# Antibody variants against a Saccharopolyspora zinc-finger domain-containing protein

The surface this antibody Fv covers on its target, a zinc-finger domain-containing protein from Saccharopolyspora, spans a largely hydrophobic helix face with acidic residues at either end, short strands and nearby loops.

Target sequence: MYQPHPFHWAPADGKRHASTDPKPRKGYPTGFVVATLCGYQLAVENTTLAWLWETCPDCNAAAHVLAEVPMPPTVGAR

Starting design: VH: QITLKESGPTLVKPTQTLTLTCTVSGFSLRSYNFHWIRQPPGKALEWLGVILLSGVTRYNAAFMSRLTITKDNSKNQVVLTMNNMDPVDTATYYCARDDITRQVLDYWGQGTLVTVSS VL: DIQMTQSPSSLSASVGDRVTITCKASQDIYRRLAWYQQKPGKAPKLLIYDESSRFTGVPDRFSGSGYGTDFTFTISSLQPEDIATYFCQQSYKYPYTFGQGTKLEIK

This is the structural model for those sequences.
Amino acid sequence: MYQPHPFHWAPADGKRHASTDPKPRKGYPTGFVVATLCGYQLAVENTTLAWLWETCPDCNAAAHVLAEVPMPPTVGAR
Amino acid sequence: QITLKESGPTLVKPTQTLTLTCTVSGFSLRSYNFHWIRQPPGKALEWLGVILLSGVTRYNAAFMSRLTITKDNSKNQVVLTMNNMDPVDTATYYCARDDITRQVLDYWGQGTLVTVSS
Amino acid sequence: DIQMTQSPSSLSASVGDRVTITCKASQDIYRRLAWYQQKPGKAPKLLIYDESSRFTGVPDRFSGSGYGTDFTFTISSLQPEDIATYFCQQSYKYPYTFGQGTKLEIK
């Protein structure tokens, strides 16, 4: 059975972006720079207003593609 | 087996356009990002650009005006086009896969030496 | 652009020696640093990513450490097959940039 790659949403630069950067337990703090699926390194703005921003269309497209990619098996996996 | 292989001309005259093709096998092209990197003889590696799984491209500003990266998912190919070649562009050119989960260049092609001279 | 400065440029060591290579970034790159091995005429191979994580199949003698701007790569007990050039690379900001490399030779 395939399991999709993990990714996380983060507001940055006026849009909500997706990233596979490891997310701290309390979320990405404001000012933390993530590598986005749309190919930018952007500083997160983790505020109530920023979460209302529109979704980045390139990140959304990339996230849909990434969700279909199976995780590589570990040793001896099926 | 995961493999990437660069192909194209090994000798190019100044002002000509270089076209290199990276052919991949052992994995789905559509699910990864692909980078082009070059290494001039005896010098550090230089990052040229990337094509994302979505088809969006990002280029090193130093080469942006003469660089194009495209891909064809059905042919398992990523193509680099670089215009107006100059002898300083002589280098070994590599394509590399970006493991999206780790966001690192985990598999590289063997590289192809391109010499630019009269 | 983020400049990556590696030292030493070359070094010579004996089998069994501990080898240390350093890499300094011109600005904070957090842990977004990788180390590669490149043998003559061959492509680079990924050894270490995220400053200290070993890539699949990489022997335990290879390790990395650091955070921010100062990073260290270590081979705990040098083997004959470790003759190569080693590079650091930052993946924090485009354009990705590489150290100039360290050529490692066996005495």

All structures and outcomes here are computed, and none has been tested by experiment. Residues are numbered sequentially along each chain, without an antibody numbering scheme.

## Heavy-chain Arg58Ile/Gln103Asn

Heavy-chain Arg58 hydrogen-bonds to the target's Tyr40 and Cys38 backbone, and heavy-chain Gln103 to target Thr20 and Asp21. What happens when they become isoleucine and asparagine?

The pair underperforms the starting design in silico, and no reliable binding pose emerges. Isoleucine's side chain cannot hydrogen-bond and asparagine has less reach, so either could be responsible.

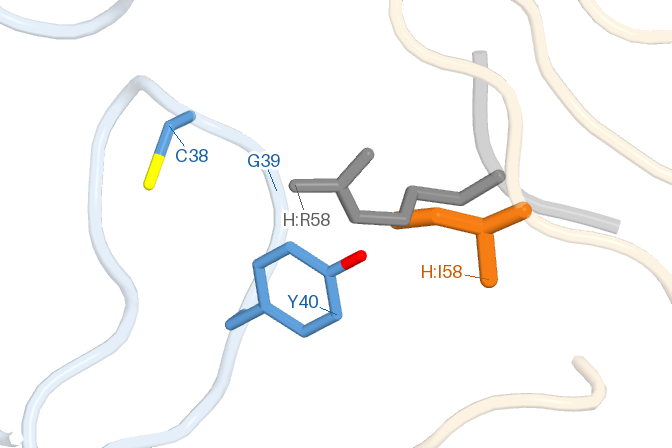
Heavy-chain Arg58Ile, with the old side chain gray, the new one orange, and target Cys38, Gly39 and Tyr40 blue. In every panel, a dashed line is a polar contact in that particular model; the text follows the consensus of the predictions, so the two can differ.

## Heavy-chain Thr101Ser

Heavy-chain Thr101, in CDR-H3, only grazes target His5 and Thr20. Does removing its methyl group matter?

The change is expected to enhance affinity, and this variant becomes the current lead. Serine keeps the same faint contacts, while heavy-chain Gln103 now rests against target Ala35. A smaller residue may let the loop settle differently.

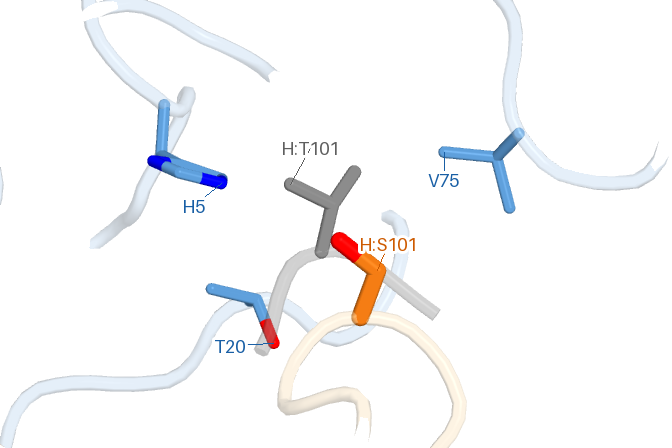
Heavy-chain Thr101Ser with target His5, Thr20 and Val75.

## Heavy-chain Arg58Tyr

In the current lead, heavy-chain Arg58 of CDR-H2 bonds to target Cys38 and Tyr40 and forms a salt bridge with target Asp58. Can tyrosine stand in?

Predicted affinity falls sharply, and the antibody cannot be placed with confidence. A neutral ring probably cannot replace arginine's charge and multiple hydrogen-bond donors.

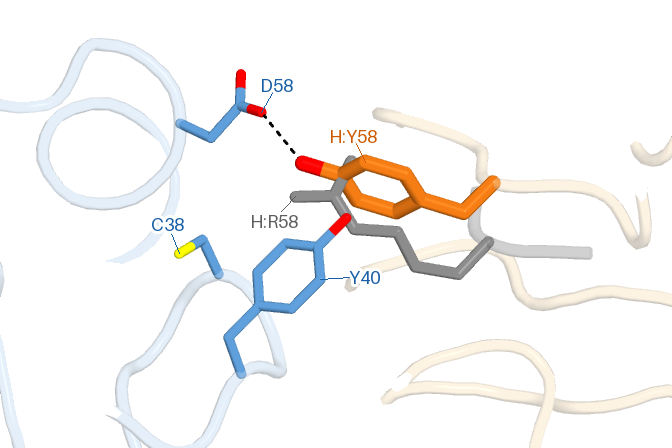
Heavy-chain Arg58Tyr with target Cys38, Tyr40 and Asp58.

## Heavy-chain Arg102Lys / light-chain Tyr94Pro

Heavy-chain Arg102 has no lasting target contact, whereas light-chain Tyr94, in CDR-L3, lies against target Gly39 and bonds to its backbone. How do lysine and proline fare?

Together they are expected to reduce affinity. Neither engages the target, although light-chain Tyr96 picks up a bond to target Gly39. Losing the ring is a plausible cause, but this trial does not isolate it.

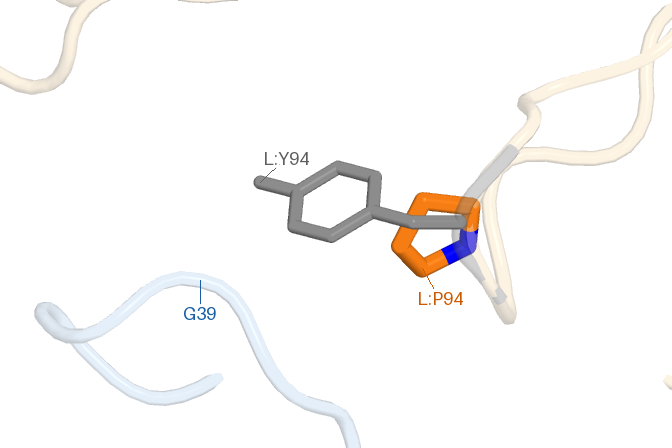
Light-chain Tyr94Pro with target Gly39.

## Light-chain Tyr92Leu

Light-chain Tyr92, also in CDR-L3, leans on target Gln41. What does leucine do here?

It underperforms badly in silico, leaving no dependable pose. A flat ring may cover the glutamine in a way that a branched side chain cannot.

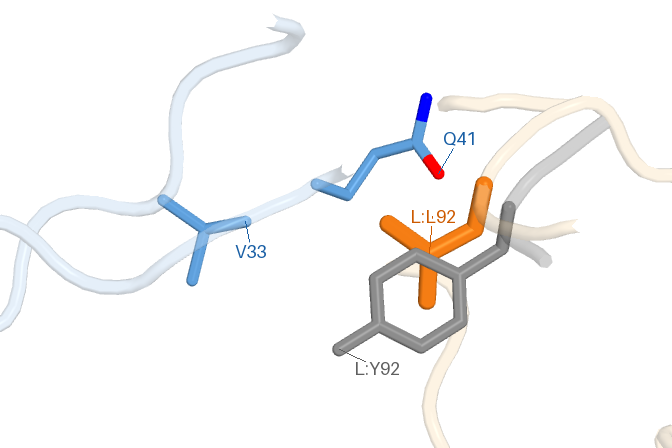
Light-chain Tyr92Leu with target Val33 and Gln41.

## Heavy-chain Leu53Gln/Arg102Asp

Heavy-chain Leu53, in CDR-H2, sits on the target helix at Ala62, Val65 and Leu66, while heavy-chain Arg102 has no regular partner. What follows from glutamine and aspartate?

This trial is expected to reduce affinity greatly, and the pose becomes uncertain. A polar amide probably suits the hydrophobic patch poorly, though the charge reversal may contribute.

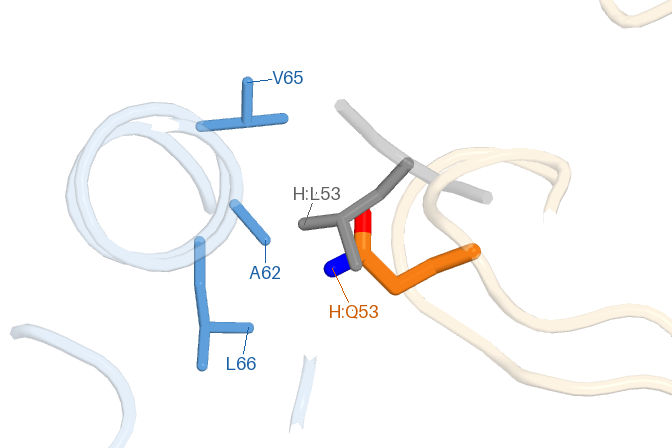
Heavy-chain Leu53Gln with target Ala62, Val65 and Leu66.

## Heavy-chain Val56His/Arg102Leu

Heavy-chain Val56, in CDR-H2, touches target Asp58. How does histidine perform there, with leucine replacing the unengaged heavy-chain Arg102?

In silico, the variant underperforms the current lead. Histidine keeps the contact and adds a hydrogen bond to target Asp58, while leucine finds no partner. These contacts do not explain the decline.

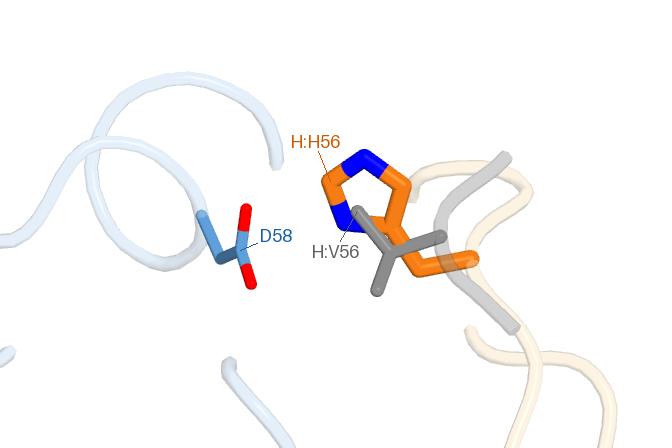
Heavy-chain Val56His with target Asp58.

## Light-chain Tyr30Leu

Light-chain Tyr30, in CDR-L1, rests on Val33 in a target strand. Does a swap to leucine make a difference?

Predicted affinity is about the same, so the current lead stays. Leucine also meets target Val33, suggesting that this contact needs no aromatic ring.

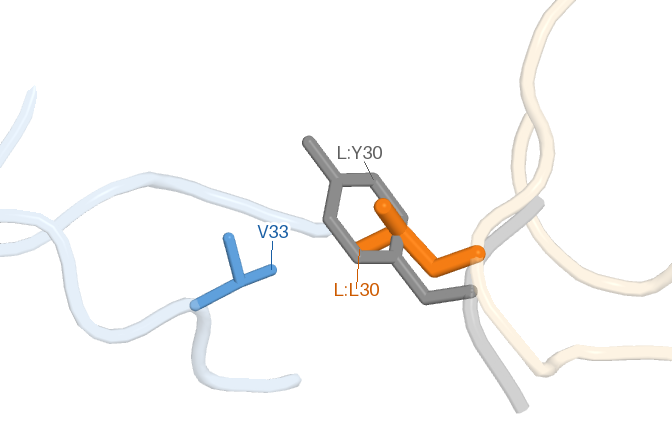
Light-chain Tyr30Leu with target Val33.

## Light-chain Tyr30Thr/Arg32Lys

Light-chain Tyr30 contacts target Val33, and nearby light-chain Arg32 brushes target Gln41. What if they become threonine and lysine?

The combination is expected to reduce affinity. Lysine forms a salt bridge with target Asp21, but threonine loses touch with the target, and light-chain Tyr94 loses its bond to target Gly39. The losses may outweigh the new bridge.

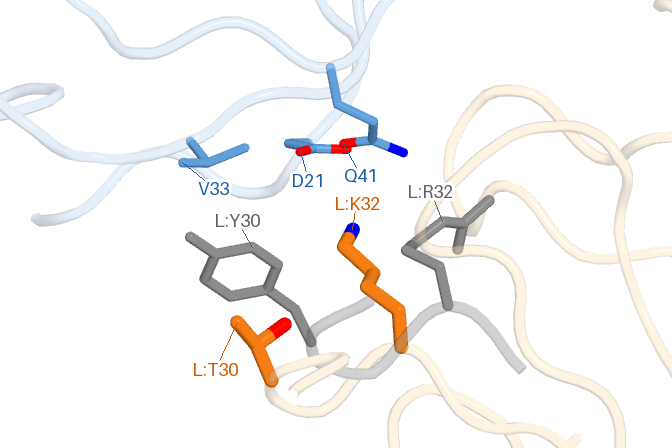
Light-chain Tyr30Thr/Arg32Lys with target Asp21, Val33 and Gln41.

## Heavy-chain Arg30Trp

Heavy-chain Arg30, in CDR-H1, forms a salt bridge with target Glu68 and touches target Val69. How does tryptophan compare?

Tryptophan underperforms in silico. It merely skims target Val65, which probably cannot repay the lost charge pair and packing.

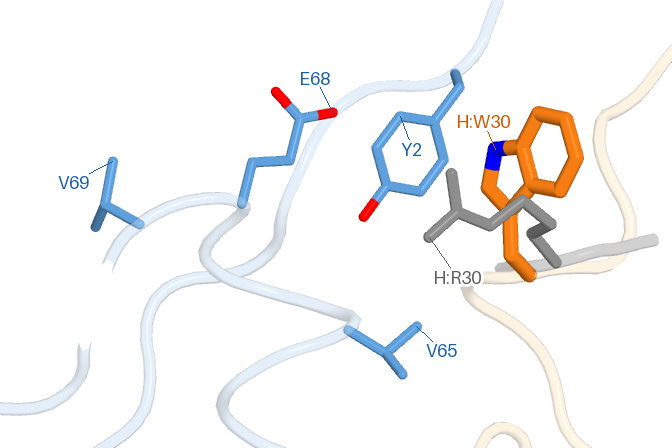
Heavy-chain Arg30Trp with target Val65, Glu68 and Val69.

## Heavy-chain Ser31Leu / light-chain Tyr30Ile

Heavy-chain Ser31, in CDR-H1, just reaches target His5 and Val69, and light-chain Tyr30 lies on target Val33. What do leucine and isoleucine bring?

The pair outperforms in silico, and both changes join the current lead. Leucine lightly touches target Val65 and Leu66, isoleucine makes no stable contact, and light-chain Ser91 loses a backbone bond to target Gln41. Leucine may suit the hydrophobic helix, but these contacts explain little of the gain.

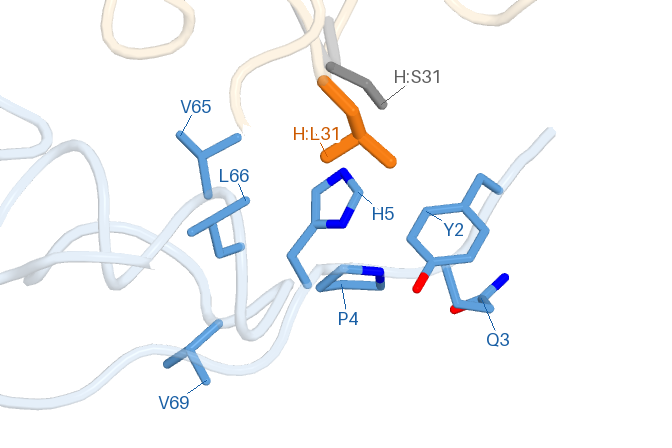
Heavy-chain Ser31Leu with target His5, Val65, Leu66 and Val69.

## Heavy-chain Arg58Phe / light-chain Tyr92Ile

Heavy-chain Arg58 engages target Cys38, Tyr40 and Asp58, while light-chain Tyr92 covers target Gln41. Can two nonpolar residues take over?

A large reduction in affinity is expected, with no trustworthy pose. The likely reason is the loss of both arginine's polar bonds and tyrosine's ring, in keeping with the earlier single changes.

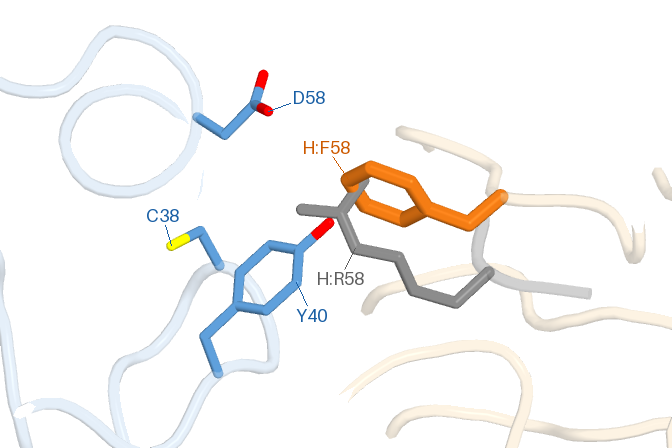
Heavy-chain Arg58Phe with target Cys38, Tyr40 and Asp58.

## Heavy-chain Leu31Asn / light-chain Tyr94Phe

Heavy-chain Leu31 grazes target Val65 and Leu66, and light-chain Tyr94 sits against target Gly39. What is the effect of asparagine and phenylalanine?

This variant underperforms the current lead in silico. Yet asparagine meets target Val69, phenylalanine stays on target Gly39, and light-chain Ser91 regains its bond to target Gln41. The contacts leave the result unexplained.

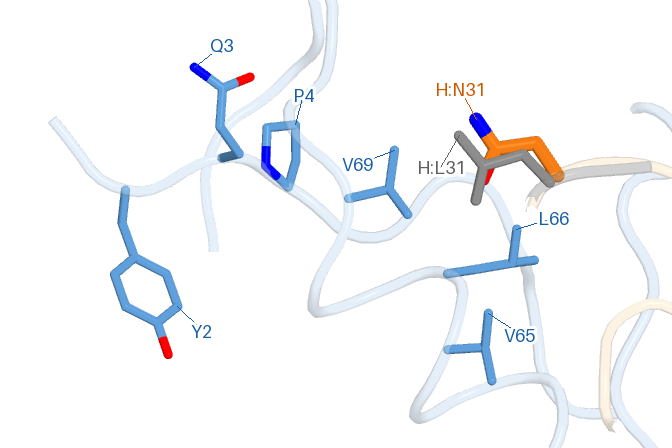
Heavy-chain Leu31Asn with target Val65, Leu66 and Val69.

## Light-chain Tyr92Gln

The ring of light-chain Tyr92 lies against target Gln41. How does an amide serve beside this polar partner?

It is expected to reduce affinity substantially. Glutamine keeps the contact and bonds to the backbone of target Gln41, while heavy-chain Gln103 gains bonds to target Thr36 and Gln41. However, heavy-chain Leu53 loses target Leu66, and heavy-chain Ile100 loses its backbone bond to target Thr20. The ring may therefore help position the whole Fv.

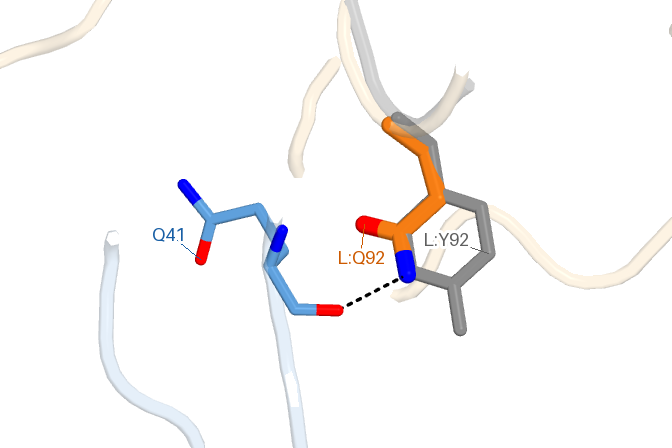
Light-chain Tyr92Gln with target Gln41, the old binder overlaid on the new pose.

## Heavy-chain Ser54Asp/Gln103Leu

Heavy-chain Ser54, in CDR-H2, nestles against target Ala61 and Ala62, while heavy-chain Gln103 brushes target Thr20, Asp21, Ala35 and Gln41. How do aspartate and leucine fit?

They underperform by a wide margin in silico, and no convincing pose is found. Aspartate may crowd the alanines or repel target Asp58, and leucine gives up polar bonding. This trial cannot separate the two.

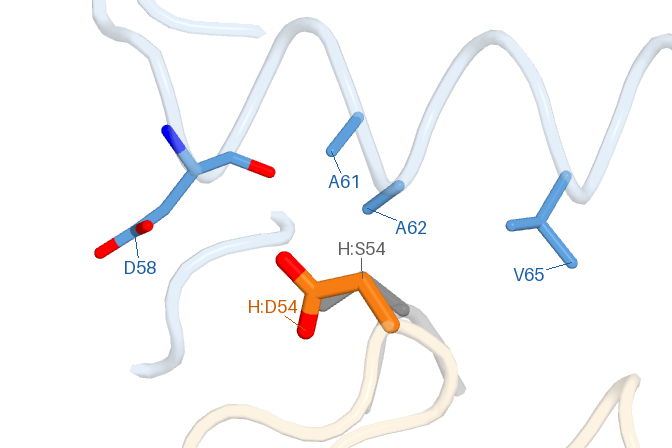
Heavy-chain Ser54Asp with target Asp58, Ala61, Ala62 and Val65.

## Heavy-chain Ser28Trp / light-chain Ser52Thr

Neither heavy-chain Ser28, in CDR-H1, nor light-chain Ser52, in CDR-L2, consistently touches the target. What comes of enlarging them?

The changes are expected to enhance affinity, and both are kept. Tryptophan reaches target Val69, while threonine remains unengaged. Heavy-chain Arg30 gains contact with target Val65 and heavy-chain Gln103 bonds to target Thr36 and Gln41, although light-chain Arg32 loses a salt bridge with target Asp21. Wider coverage of the helix is a plausible reason, but neither change is tested alone.

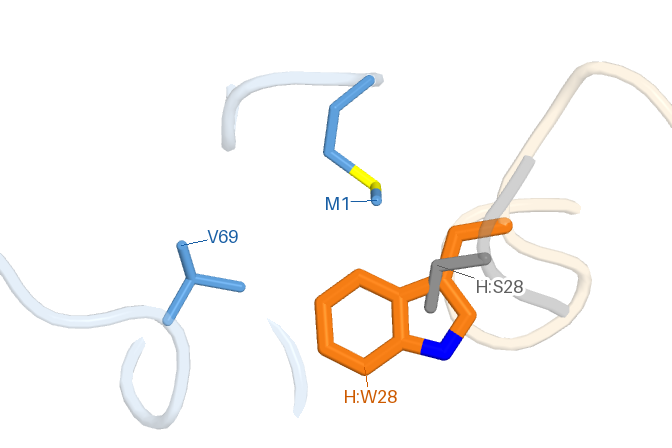
Heavy-chain Ser28Trp with target Met1 and Val69.

## What the predictions favor

The best design carries heavy-chain Ser28Trp/Ser31Leu/Thr101Ser and light-chain Tyr30Ile/Ser52Thr. It far outperforms the start in silico, and its interface is modelled with moderate confidence.

Final design: VH: QITLKESGPTLVKPTQTLTLTCTVSGFWLRLYNFHWIRQPPGKALEWLGVILLSGVTRYNAAFMSRLTITKDNSKNQVVLTMNNMDPVDTATYYCARDDISRQVLDYWGQGTLVTVSS VL: DIQMTQSPSSLSASVGDRVTITCKASQDIIRRLAWYQQKPGKAPKLLIYDETSRFTGVPDRFSGSGYGTDFTFTISSLQPEDIATYFCQQSYKYPYTFGQGTKLEIK

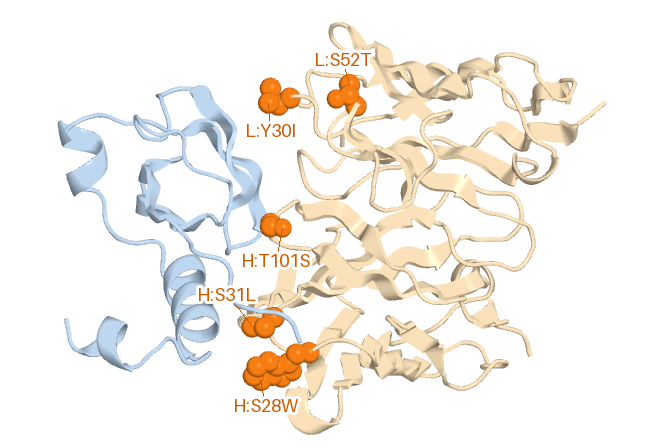
The final complex, with the target pale blue, the binder pale orange and side chains that differ from the start as orange spheres.

Along the target's strands and adjoining loop, the predictions most clearly favor heavy-chain Arg58, which links target Cys38 and Tyr40 to the helix's Asp58, and aromatic light-chain Tyr92 against target Gln41. Paired changes give weaker support to light-chain Tyr94 and Arg32 and heavy-chain Gln103. Light-chain position 30 accepts aliphatic residues, and serine is preferred to threonine at heavy-chain position 101.

Along the helix, they favor positively charged heavy-chain Arg30 beside target Glu68. Paired changes also point to hydrophobic heavy-chain Trp28, Leu31, Leu53 and Val56, with small, neutral Ser54 on the same chain.

They disfavor trading heavy-chain Arg30 or Arg58 for uncharged bulk, removing the ring of light-chain Tyr92 and, probably, adding polarity or negative charge against the hydrophobic helix face. A new hydrogen bond or salt bridge alone does not ensure better predicted affinity.